The target is a bacterial DNA-binding response regulator, or possibly one domain of it.

Target sequence: MEKKKILVVEDTPELVYQYKIRLNAAGFEVHTAADGNKGLEMARSIYPDLILLDLMLPEVDGYRICRFIKFDKEFEHIPIIIVTARSLESDTELAMEAGADAYYVKPVNWQELLINMNDLISANERNTTKKQAESNKQG

Starting binder sequence: MNFDELSEDERRIFREFFRRFRTRPRLLREFREEFRRIVEENPDPRVRVRKGVRLFERLARRQ

Structure prediction before any mutation:
Amino acid sequence: MEKKKILVVEDTPELVYQYKIRLNAAGFEVHTAADGNKGLEMARSIYPDLILLDLMLPEVDGYRICRFIKFDKEFEHIPIIIVTARSLESDTELAMEAGADAYYVKPVNWQELLINMNDLISANERNTTKKQAESNKQG
Amino acid sequence: MNFDELSEDERRIFREFFRRFRTRPRLLREFREEFRRIVEENPDPRVRVRKGVRLFERLARRQ
């Protein structure tokens, strides 16, 4: 059984540690990036099953990271959940326009977050299996 | 979907749905996919708005 890969883009060390503990306990393979540029690089290299993305990152606008992934055909299927301290209506509107799959304001409800992560990953797993089956029959 | 190509009324529908259901990712995905189909099938923004509102109401009622 392959563990599903989660990329966490978060620069706060205490939160990264919490993510690692909770997500590893839930059976995920956890990868972390402390800034947006590294997050984009890792998204493309590890090809995660889901991305948890903070908007308050050094140097790069988190919405831009979300857009780069969601508007790239190779990666657009990867679910992105935004988890951030930003709570203005304009922040949620920008997240929606960038293609985010969900938006959580910190502090996070861990049980709810984990359920939604599993739901999104499972939905993609069914789509991937369907596409693979269709490709095999065409061959 | 390119939001710059949507009318302000269409964007308002999206904005309100996302605001209300921001922690419901499967519902948001369904809404985005259904609205994308509405846009593809209907060139008239007025028709898109009407169908978008009905989509909003249908999905919200399931909750």

Every structure and every verdict on binding here comes from computation, and none from measurement.

## Design 1: position 23

The first design puts valine in place of the binder's Thr23. This loop residue packs against the target's Tyr104, hydrogen bonds to Glu112 and reaches Asn116 through a backbone hydrogen bond.

The substitution is predicted to be deleterious, and the starting sequence remains the working design. The complex cannot be modelled with confidence, so there are no new contacts to read. Valine is close to threonine in shape but has no hydroxyl, which suggests that the polar link to Glu112 matters.

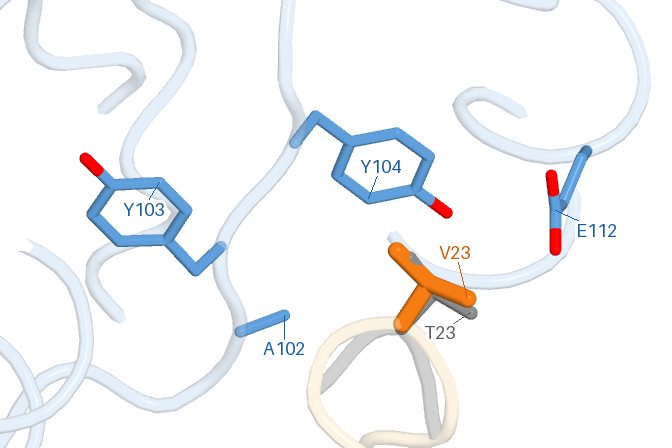
Valine in place of Thr23 near the target's Tyr103, Tyr104 and Glu112, with the old side chain in gray, the new one in orange and target residues in blue. Dashes in these pictures mark polar contacts in a single prediction; the text goes by what most predictions agree on, which may be fewer bonds.

## Design 2: position 15

Leucine goes in place of Arg15, in the binder's first helix. The arginine lies against the target's Glu93 and Met96 and forms a salt bridge with Glu93.

This is a better predicted binder, and it becomes the working design. Leucine gives up the salt bridge but still packs against both residues. An exposed ion pair often contributes little, and a shorter, nonpolar side chain may sit more comfortably beside Met96.

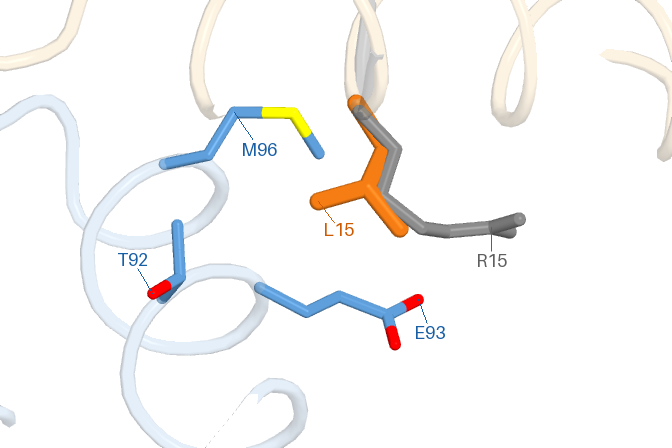
Leucine in place of Arg15, with the target's Thr92, Glu93 and Met96.

## Design 3: position 32

In the binder's second helix, tyrosine is tried in place of Arg32, which hydrogen bonds to the backbone of the target's Met96 and Ala100 and rests against Gly99.

The result is a poorer predicted binder, so arginine stays. The tyrosine makes no lasting contact with the target. Arginine can offer several hydrogen bond donors to backbone carbonyls from the end of a flexible chain, and a rigid ring probably cannot reach them in the same way.

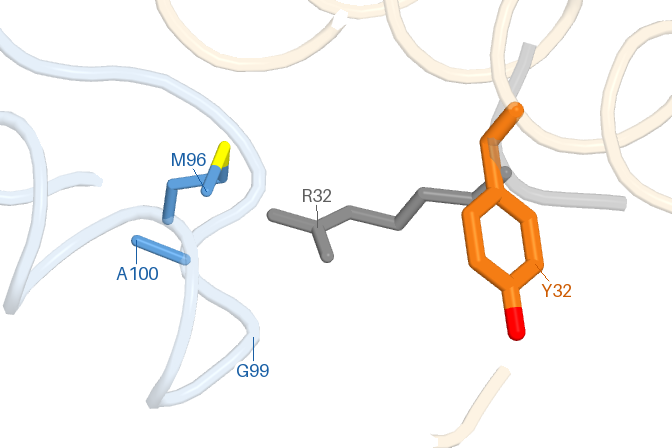
Tyrosine in place of Arg32, with the target's Met96, Gly99 and Ala100.

## Design 4: position 18

This design has leucine in place of Phe18. From the binder's first helix, the phenylalanine ring packs against the target's Thr92, Ala95, Met96 and Tyr103.

The substitution is predicted to be deleterious and is dropped. Leucine reaches only Met96, and the binder's Phe3, Phe14 and Leu15 all lose their hold on that residue. New contacts form from the binder's Leu15, Arg22 and Leu28 to the target's Glu97, Thr92 and Met96, respectively. The smaller side chain seems to underfill the patch and let the helix shift.

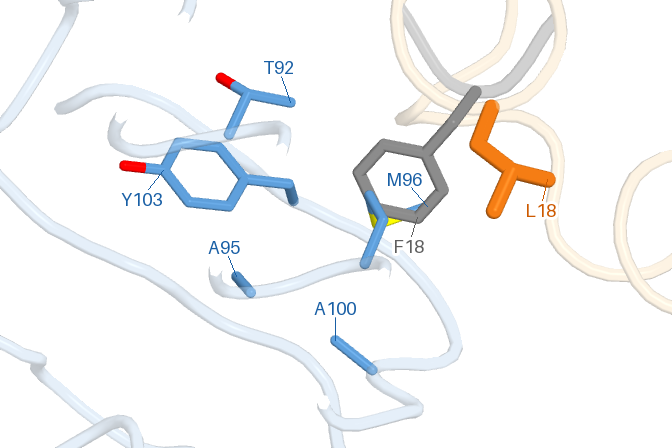
Leucine in place of Phe18, with the target's Thr92, Ala95, Met96 and Tyr103.

## Design 5: position 15

Next comes alanine in place of the binder's Leu15, which packs against the target's Glu93 and Met96.

The change is predicted to be neutral, and the working design keeps leucine. Alanine still touches Glu93 but falls short of Met96. Since that loss has no evident cost, the earlier gain probably owes more to removing arginine than to leucine's own packing.

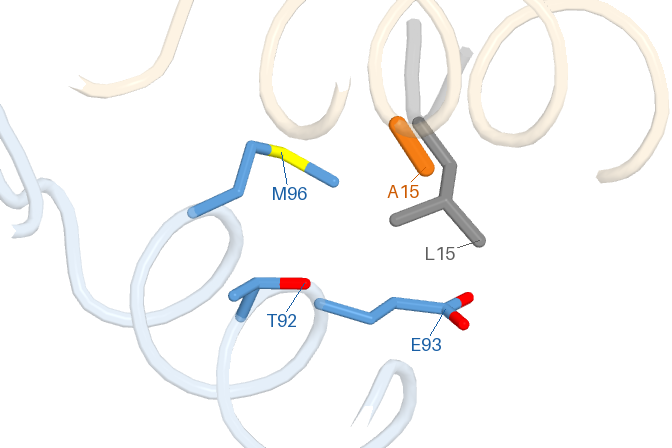
Alanine in place of Leu15, with the target's Thr92, Glu93 and Met96.

## Design 6: position 22

Methionine goes in place of Arg22, in the loop between the binder's helices. The arginine pairs backbone to backbone with Tyr103 on a target strand, packs against that residue and adds a side-chain hydrogen bond to its backbone.

The substitution is predicted to be beneficial and joins Leu15 in the working design. Methionine keeps the backbone pairing and the packing, without the side-chain hydrogen bond. Elsewhere, the binder's Arg29 loses its hydrogen bond to the target's Asn124, and Arg32 moves off Gly99. These losses do not explain a gain, but a flexible, uncharged side chain may be easier to bury against Tyr103.

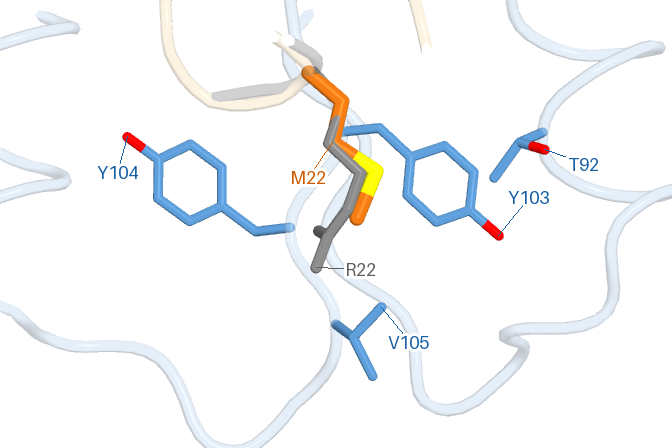
Methionine in place of Arg22, with the target's Thr92, Tyr103, Tyr104 and Val105.

## Design 7: position 24

Here asparagine stands in place of Arg24, a residue of the binder's loop that has no consistent contact with the target.

The design is a much poorer predicted binder and is set aside. No reliable model of the complex emerges, and the contacts do not account for the result. One possibility is that Arg24 helps shape the loop that presents its neighbors to the target.

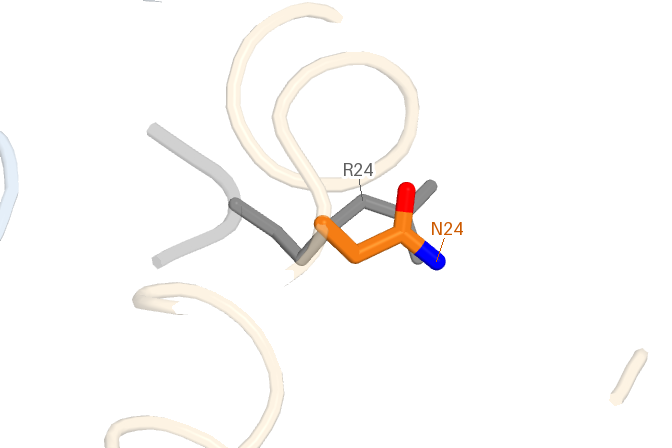
Asparagine in place of Arg24, with no target residue near enough to be drawn.

## Design 8: position 19

Glutamate is tried in place of Arg19, in the binder's first helix. In the working design, this arginine packs against the target's Glu89, forms a salt bridge with it, and hydrogen bonds both to its backbone and to Thr92.

The substitution is predicted to be strongly deleterious, and arginine is retained. Glutamate hydrogen bonds to Thr92 and packs against it, but brings a negative charge close to Glu89. Turning an attraction into a repulsion is the likely cause.

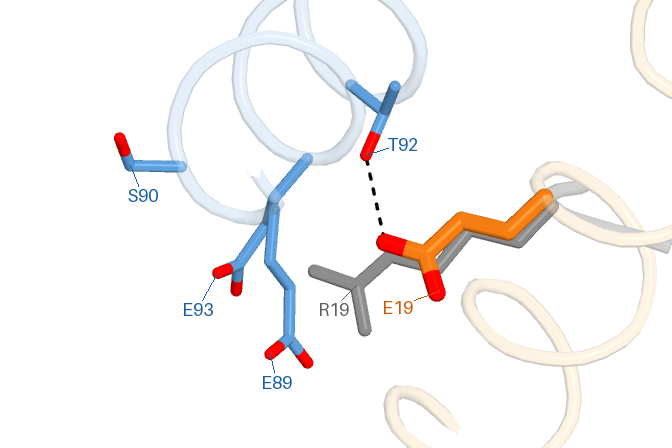
Glutamate in place of Arg19, with the target's Glu89, Ser90, Thr92 and Glu93.

## Design 9: position 28

This design places phenylalanine in place of Leu28, a residue of the binder's second helix that only grazes the target's Asp101 and Ala102.

It is a far poorer predicted binder, so the working design is unchanged. The ring makes only glancing contact with the target's Met96, Ala100 and Asp101. The binder's Arg32 gains a salt bridge to Asp101, while Phe18 loses its packing on Ala95. The added bulk may disturb the seating of Phe18 while offering little packing of its own.

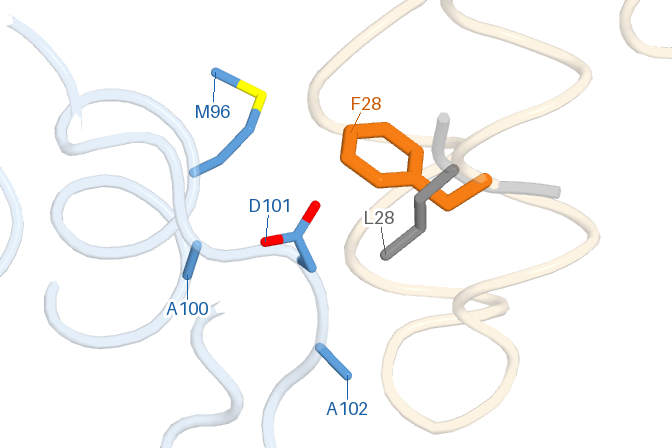
Phenylalanine in place of Leu28, with the target's Met96, Ala100, Asp101 and Ala102.

## Design 10: position 18

Leucine in place of Phe18 returns, now in a binder that carries Met22. The ring still covers the target's Thr92, Ala95, Met96 and Tyr103.

The prediction is strongly deleterious, and phenylalanine stays. This time the binder cannot be placed on the target with confidence, which fits the idea that the ring anchors the first helix.

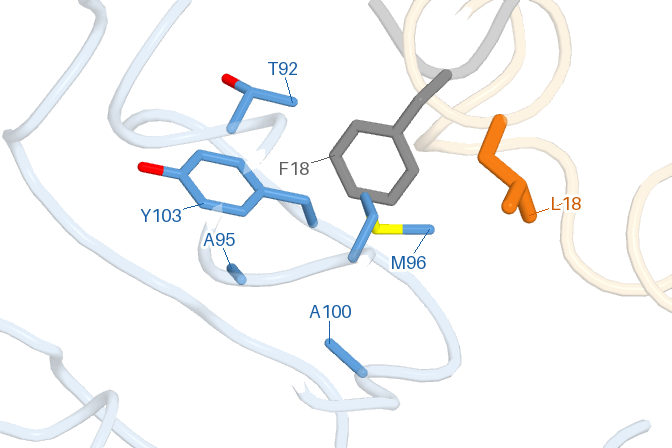
Leucine in place of Phe18, with the target's Thr92, Ala95, Met96, Ala100 and Tyr103.

## Design 11: position 26

Near the start of the binder's second helix, leucine goes in place of Arg26, which packs against the target's Asp119.

The outcome is a better predicted binder, and the working design now carries Leu15, Met22 and Leu26. Leucine keeps the contact with Asp119 and adds packing on Leu120, while the binder's Arg29 regains its hydrogen bond to Asn124. The new hydrophobic contact is a plausible source of the gain. Removing the charge may also help, since Arg26 lies near the target's Arg126 in the starting model.

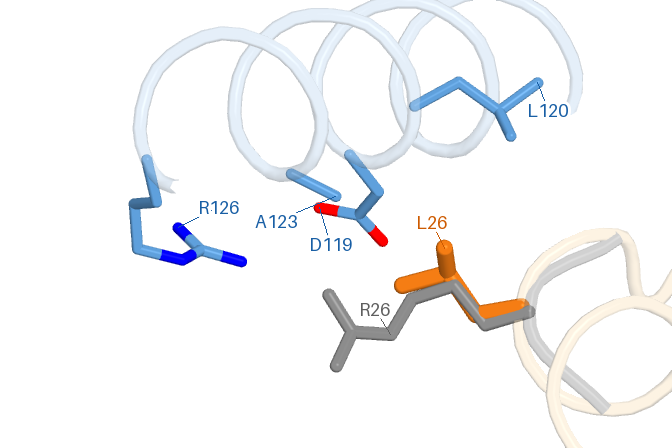
Leucine in place of Arg26, with the target's Asp119, Leu120, Ala123 and Arg126.

## Design 12: position 19

Phenylalanine is tried in place of the binder's Arg19, with its salt bridge to the target's Glu89 and hydrogen bonds to the Glu89 backbone and Thr92.

This substitution is predicted to be deleterious and is not kept. The ring packs against Thr92, but all the polar interactions are gone. Nonpolar bulk appears to be a poor exchange for them on this acidic stretch of the target.

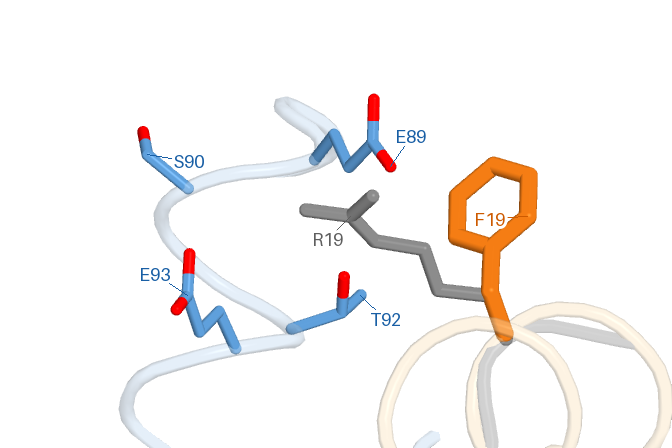
Phenylalanine in place of Arg19, with the target's Glu89, Ser90, Thr92 and Glu93.

## Design 13: position 22

This design has glutamine in place of the binder's Met22, which packs against the target's Tyr103 and pairs with its backbone.

The predicted effect is neutral, and methionine remains. Glutamine keeps both contacts and adds a side-chain hydrogen bond to the Tyr103 backbone, as arginine does in the starting design. Methionine and glutamine are both unbranched near the backbone, uncharged and similar in length, so those traits may count for more here than hydrophobicity.

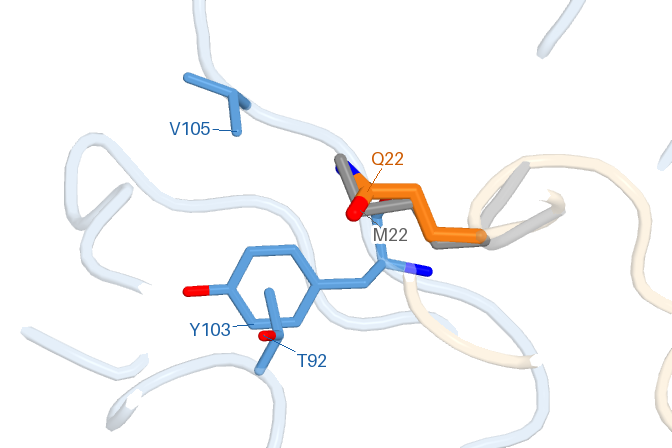
Glutamine in place of Met22, with the target's Thr92, Tyr103 and Val105.

## Design 14: position 22

Tyrosine now goes in place of Met22, the binder's packing and backbone partner for the target's Tyr103.

The design is a much poorer predicted binder and is discarded. Both the backbone hydrogen bond and the packing survive, so the contacts alone give no explanation. A large, rigid ring may fit awkwardly where a flexible chain can adapt.

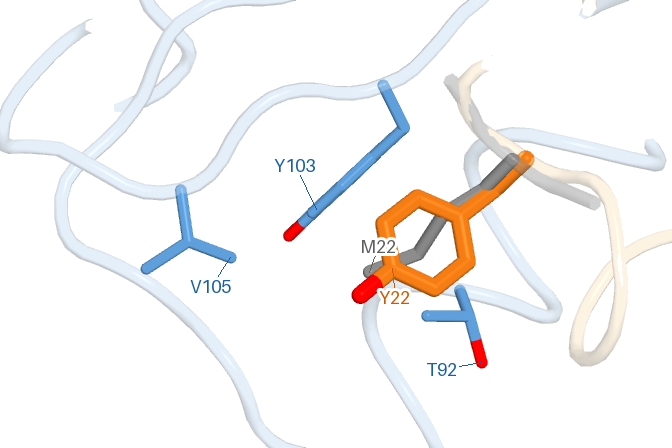
Tyrosine in place of Met22, with the target's Thr92, Tyr103 and Val105.

## Design 15: position 22

The next substitution is phenylalanine in place of the binder's Met22, again alongside the target's Tyr103.

It is predicted to be deleterious, though less so than tyrosine, and the working design keeps methionine. The ring preserves the Tyr103 contacts and also reaches Thr92, but the binder's Phe18 no longer packs against Tyr103. The two binder rings may compete for space. That displacement is not seen with tyrosine, so it can be only part of why aromatics fare poorly here.

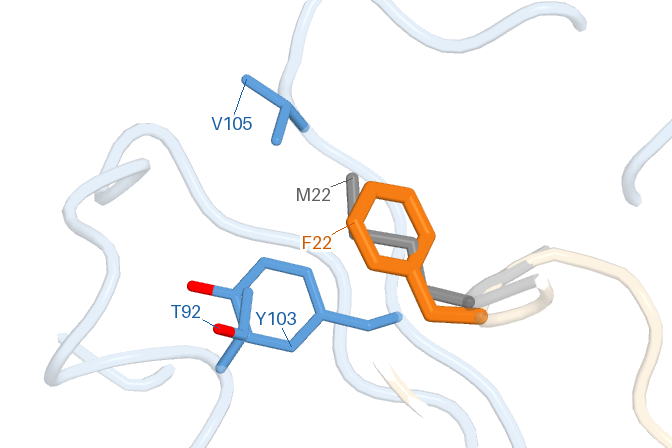
Phenylalanine in place of Met22, with the target's Thr92, Tyr103 and Val105.

## Design 16: position 14

Proline is tried in place of Phe14, which packs against the target's Met96 from the binder's first helix.

Predicted binding is essentially unchanged, and phenylalanine is retained. Proline only brushes Met96, suggesting that this contact is peripheral. Proline usually destabilizes a helix, however, so the result is weak evidence that the fold would tolerate it.

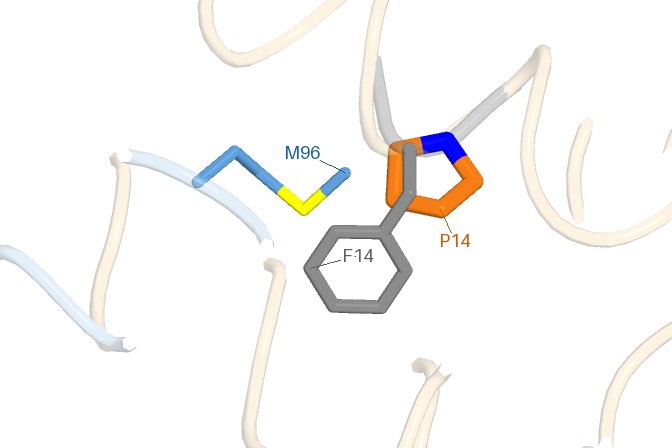
Proline in place of Phe14, with the target's Met96.

## Design 17: position 18

With Leu26 now present, the binder again receives leucine in place of Phe18, whose ring lies against the target's Thr92, Ala95, Met96 and Tyr103.

The substitution is predicted to be strongly deleterious and is left out. Leucine touches only Met96, and the binder's Phe3, Phe14 and Leu15 come away from that residue, as in design 4. The binder's Leu15 picks up the target's Glu97, and Arg19 packs against Thr92 and Glu93. The recurring rearrangement suggests that Phe18 positions its neighbors as well as filling the patch.

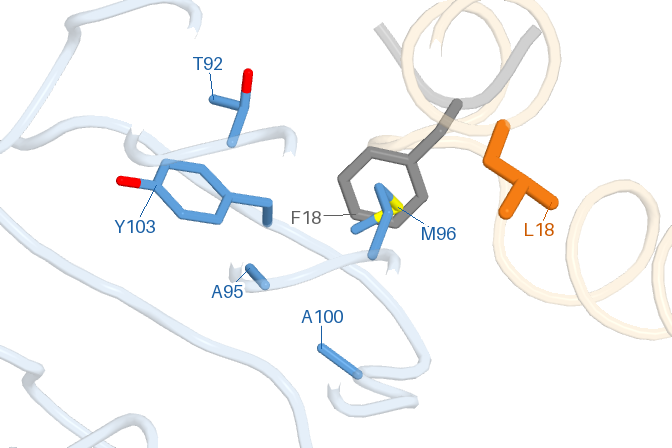
Leucine in place of Phe18, with the target's Thr92, Ala95, Met96 and Tyr103.

## Design 18: position 23

Arginine goes in place of the binder's Thr23, which packs against the target's Tyr104, hydrogen bonds to Glu112 and makes a backbone hydrogen bond to Asn116.

This is predicted to be neutral, so threonine stays. Arginine keeps the Tyr104 and Asn116 contacts, packs against Glu112 and forms a salt bridge with it. Taken with the valine result, this suggests that a polar partner for Glu112 matters more than side-chain size.

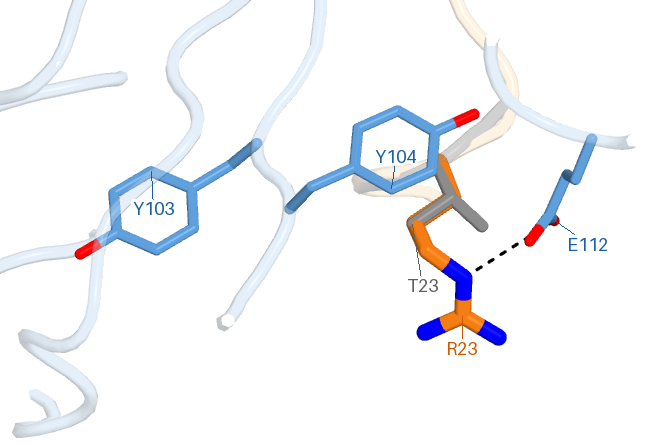
Arginine in place of Thr23, with the target's Tyr103, Tyr104 and Glu112.

## Design 19: position 19

This design has asparagine in place of the binder's Arg19, which engages the target's Glu89 through packing, a salt bridge and a hydrogen bond to its backbone, and also hydrogen bonds to Thr92.

The substitution is predicted to be neutral and is not carried forward. Asparagine keeps only the Thr92 hydrogen bond, while the binder's Leu15 gains packing on Glu89 and Arg32 hydrogen bonds to the Met96 backbone. The salt bridge therefore seems dispensable. Across the variants here, the apparent need is a hydrogen bond to Thr92 without a negative charge beside Glu89.

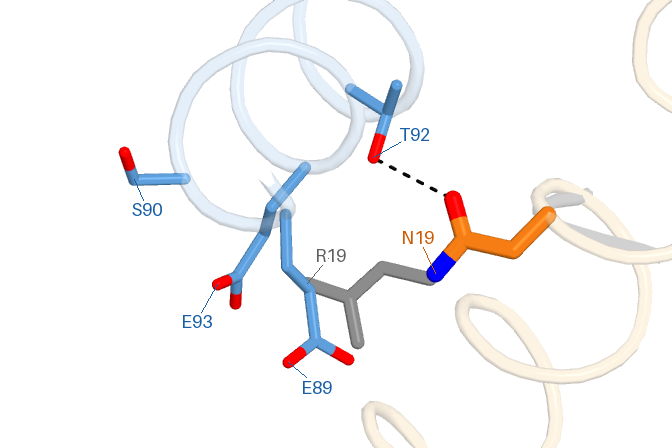
Asparagine in place of Arg19, with the target's Glu89, Ser90, Thr92 and Glu93.

## The final design

The best design is number 11, with leucine in place of Arg15, methionine in place of Arg22 and leucine in place of Arg26. It is a far better predicted binder than the starting sequence, and its interface is modelled with confidence.

Final binder sequence: MNFDELSEDERRIFLEFFRRFMTRPLLLREFREEFRRIVEENPDPRVRVRKGVRLFERLARRQ

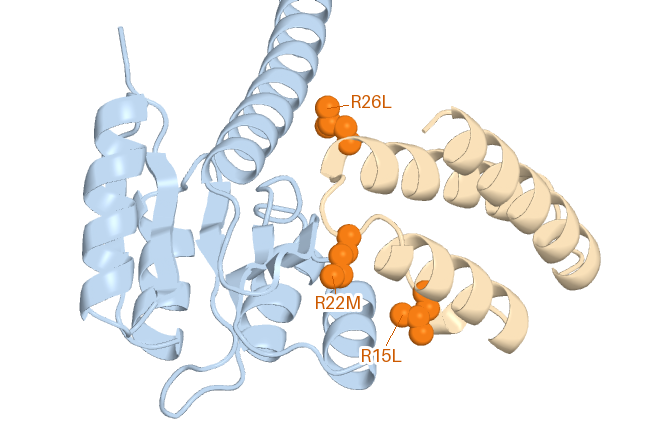
The whole final complex, with the target in pale blue, the binder in pale orange and the side chains that differ from the start as orange spheres.

## What this target wants from a binder

The predictions favor an interface built around the binder's Phe18, seated against the target's Thr92, Ala95, Met96 and Tyr103. Leucine there is deleterious in every background tried. The binder's Phe3, Phe14 and Leu15 add packing around Met96, though positions 14 and 15 are forgiving: leucine and alanine at 15 are both favored over arginine.

In the binder's loop, position 22 pairs with the backbone of the target's Tyr103 and does best with a flexible, uncharged side chain such as methionine or glutamine. Position 23 favors a polar partner for the target's Glu112, either threonine or arginine. Back in the first helix, position 19 favors arginine or asparagine, which hydrogen bond to the target's Thr92 without repelling Glu89.

In the binder's second helix, leucine is favored at 26, against the target's Asp119 and Leu120. Pro25 packs against the target's Asp101, Ala102, Asn116 and Leu120, and Arg29 hydrogen bonds to Asn124, but neither binder position is tested by substitution.

The predictions argue against aromatic rings at binder positions 19, 22, 28 and 32, a negative charge at 19, valine at 23 and asparagine at 24. Arg24 and Leu28 deserve particular care, since both make little or no target contact, yet the substitution tried at each carries a large predicted cost.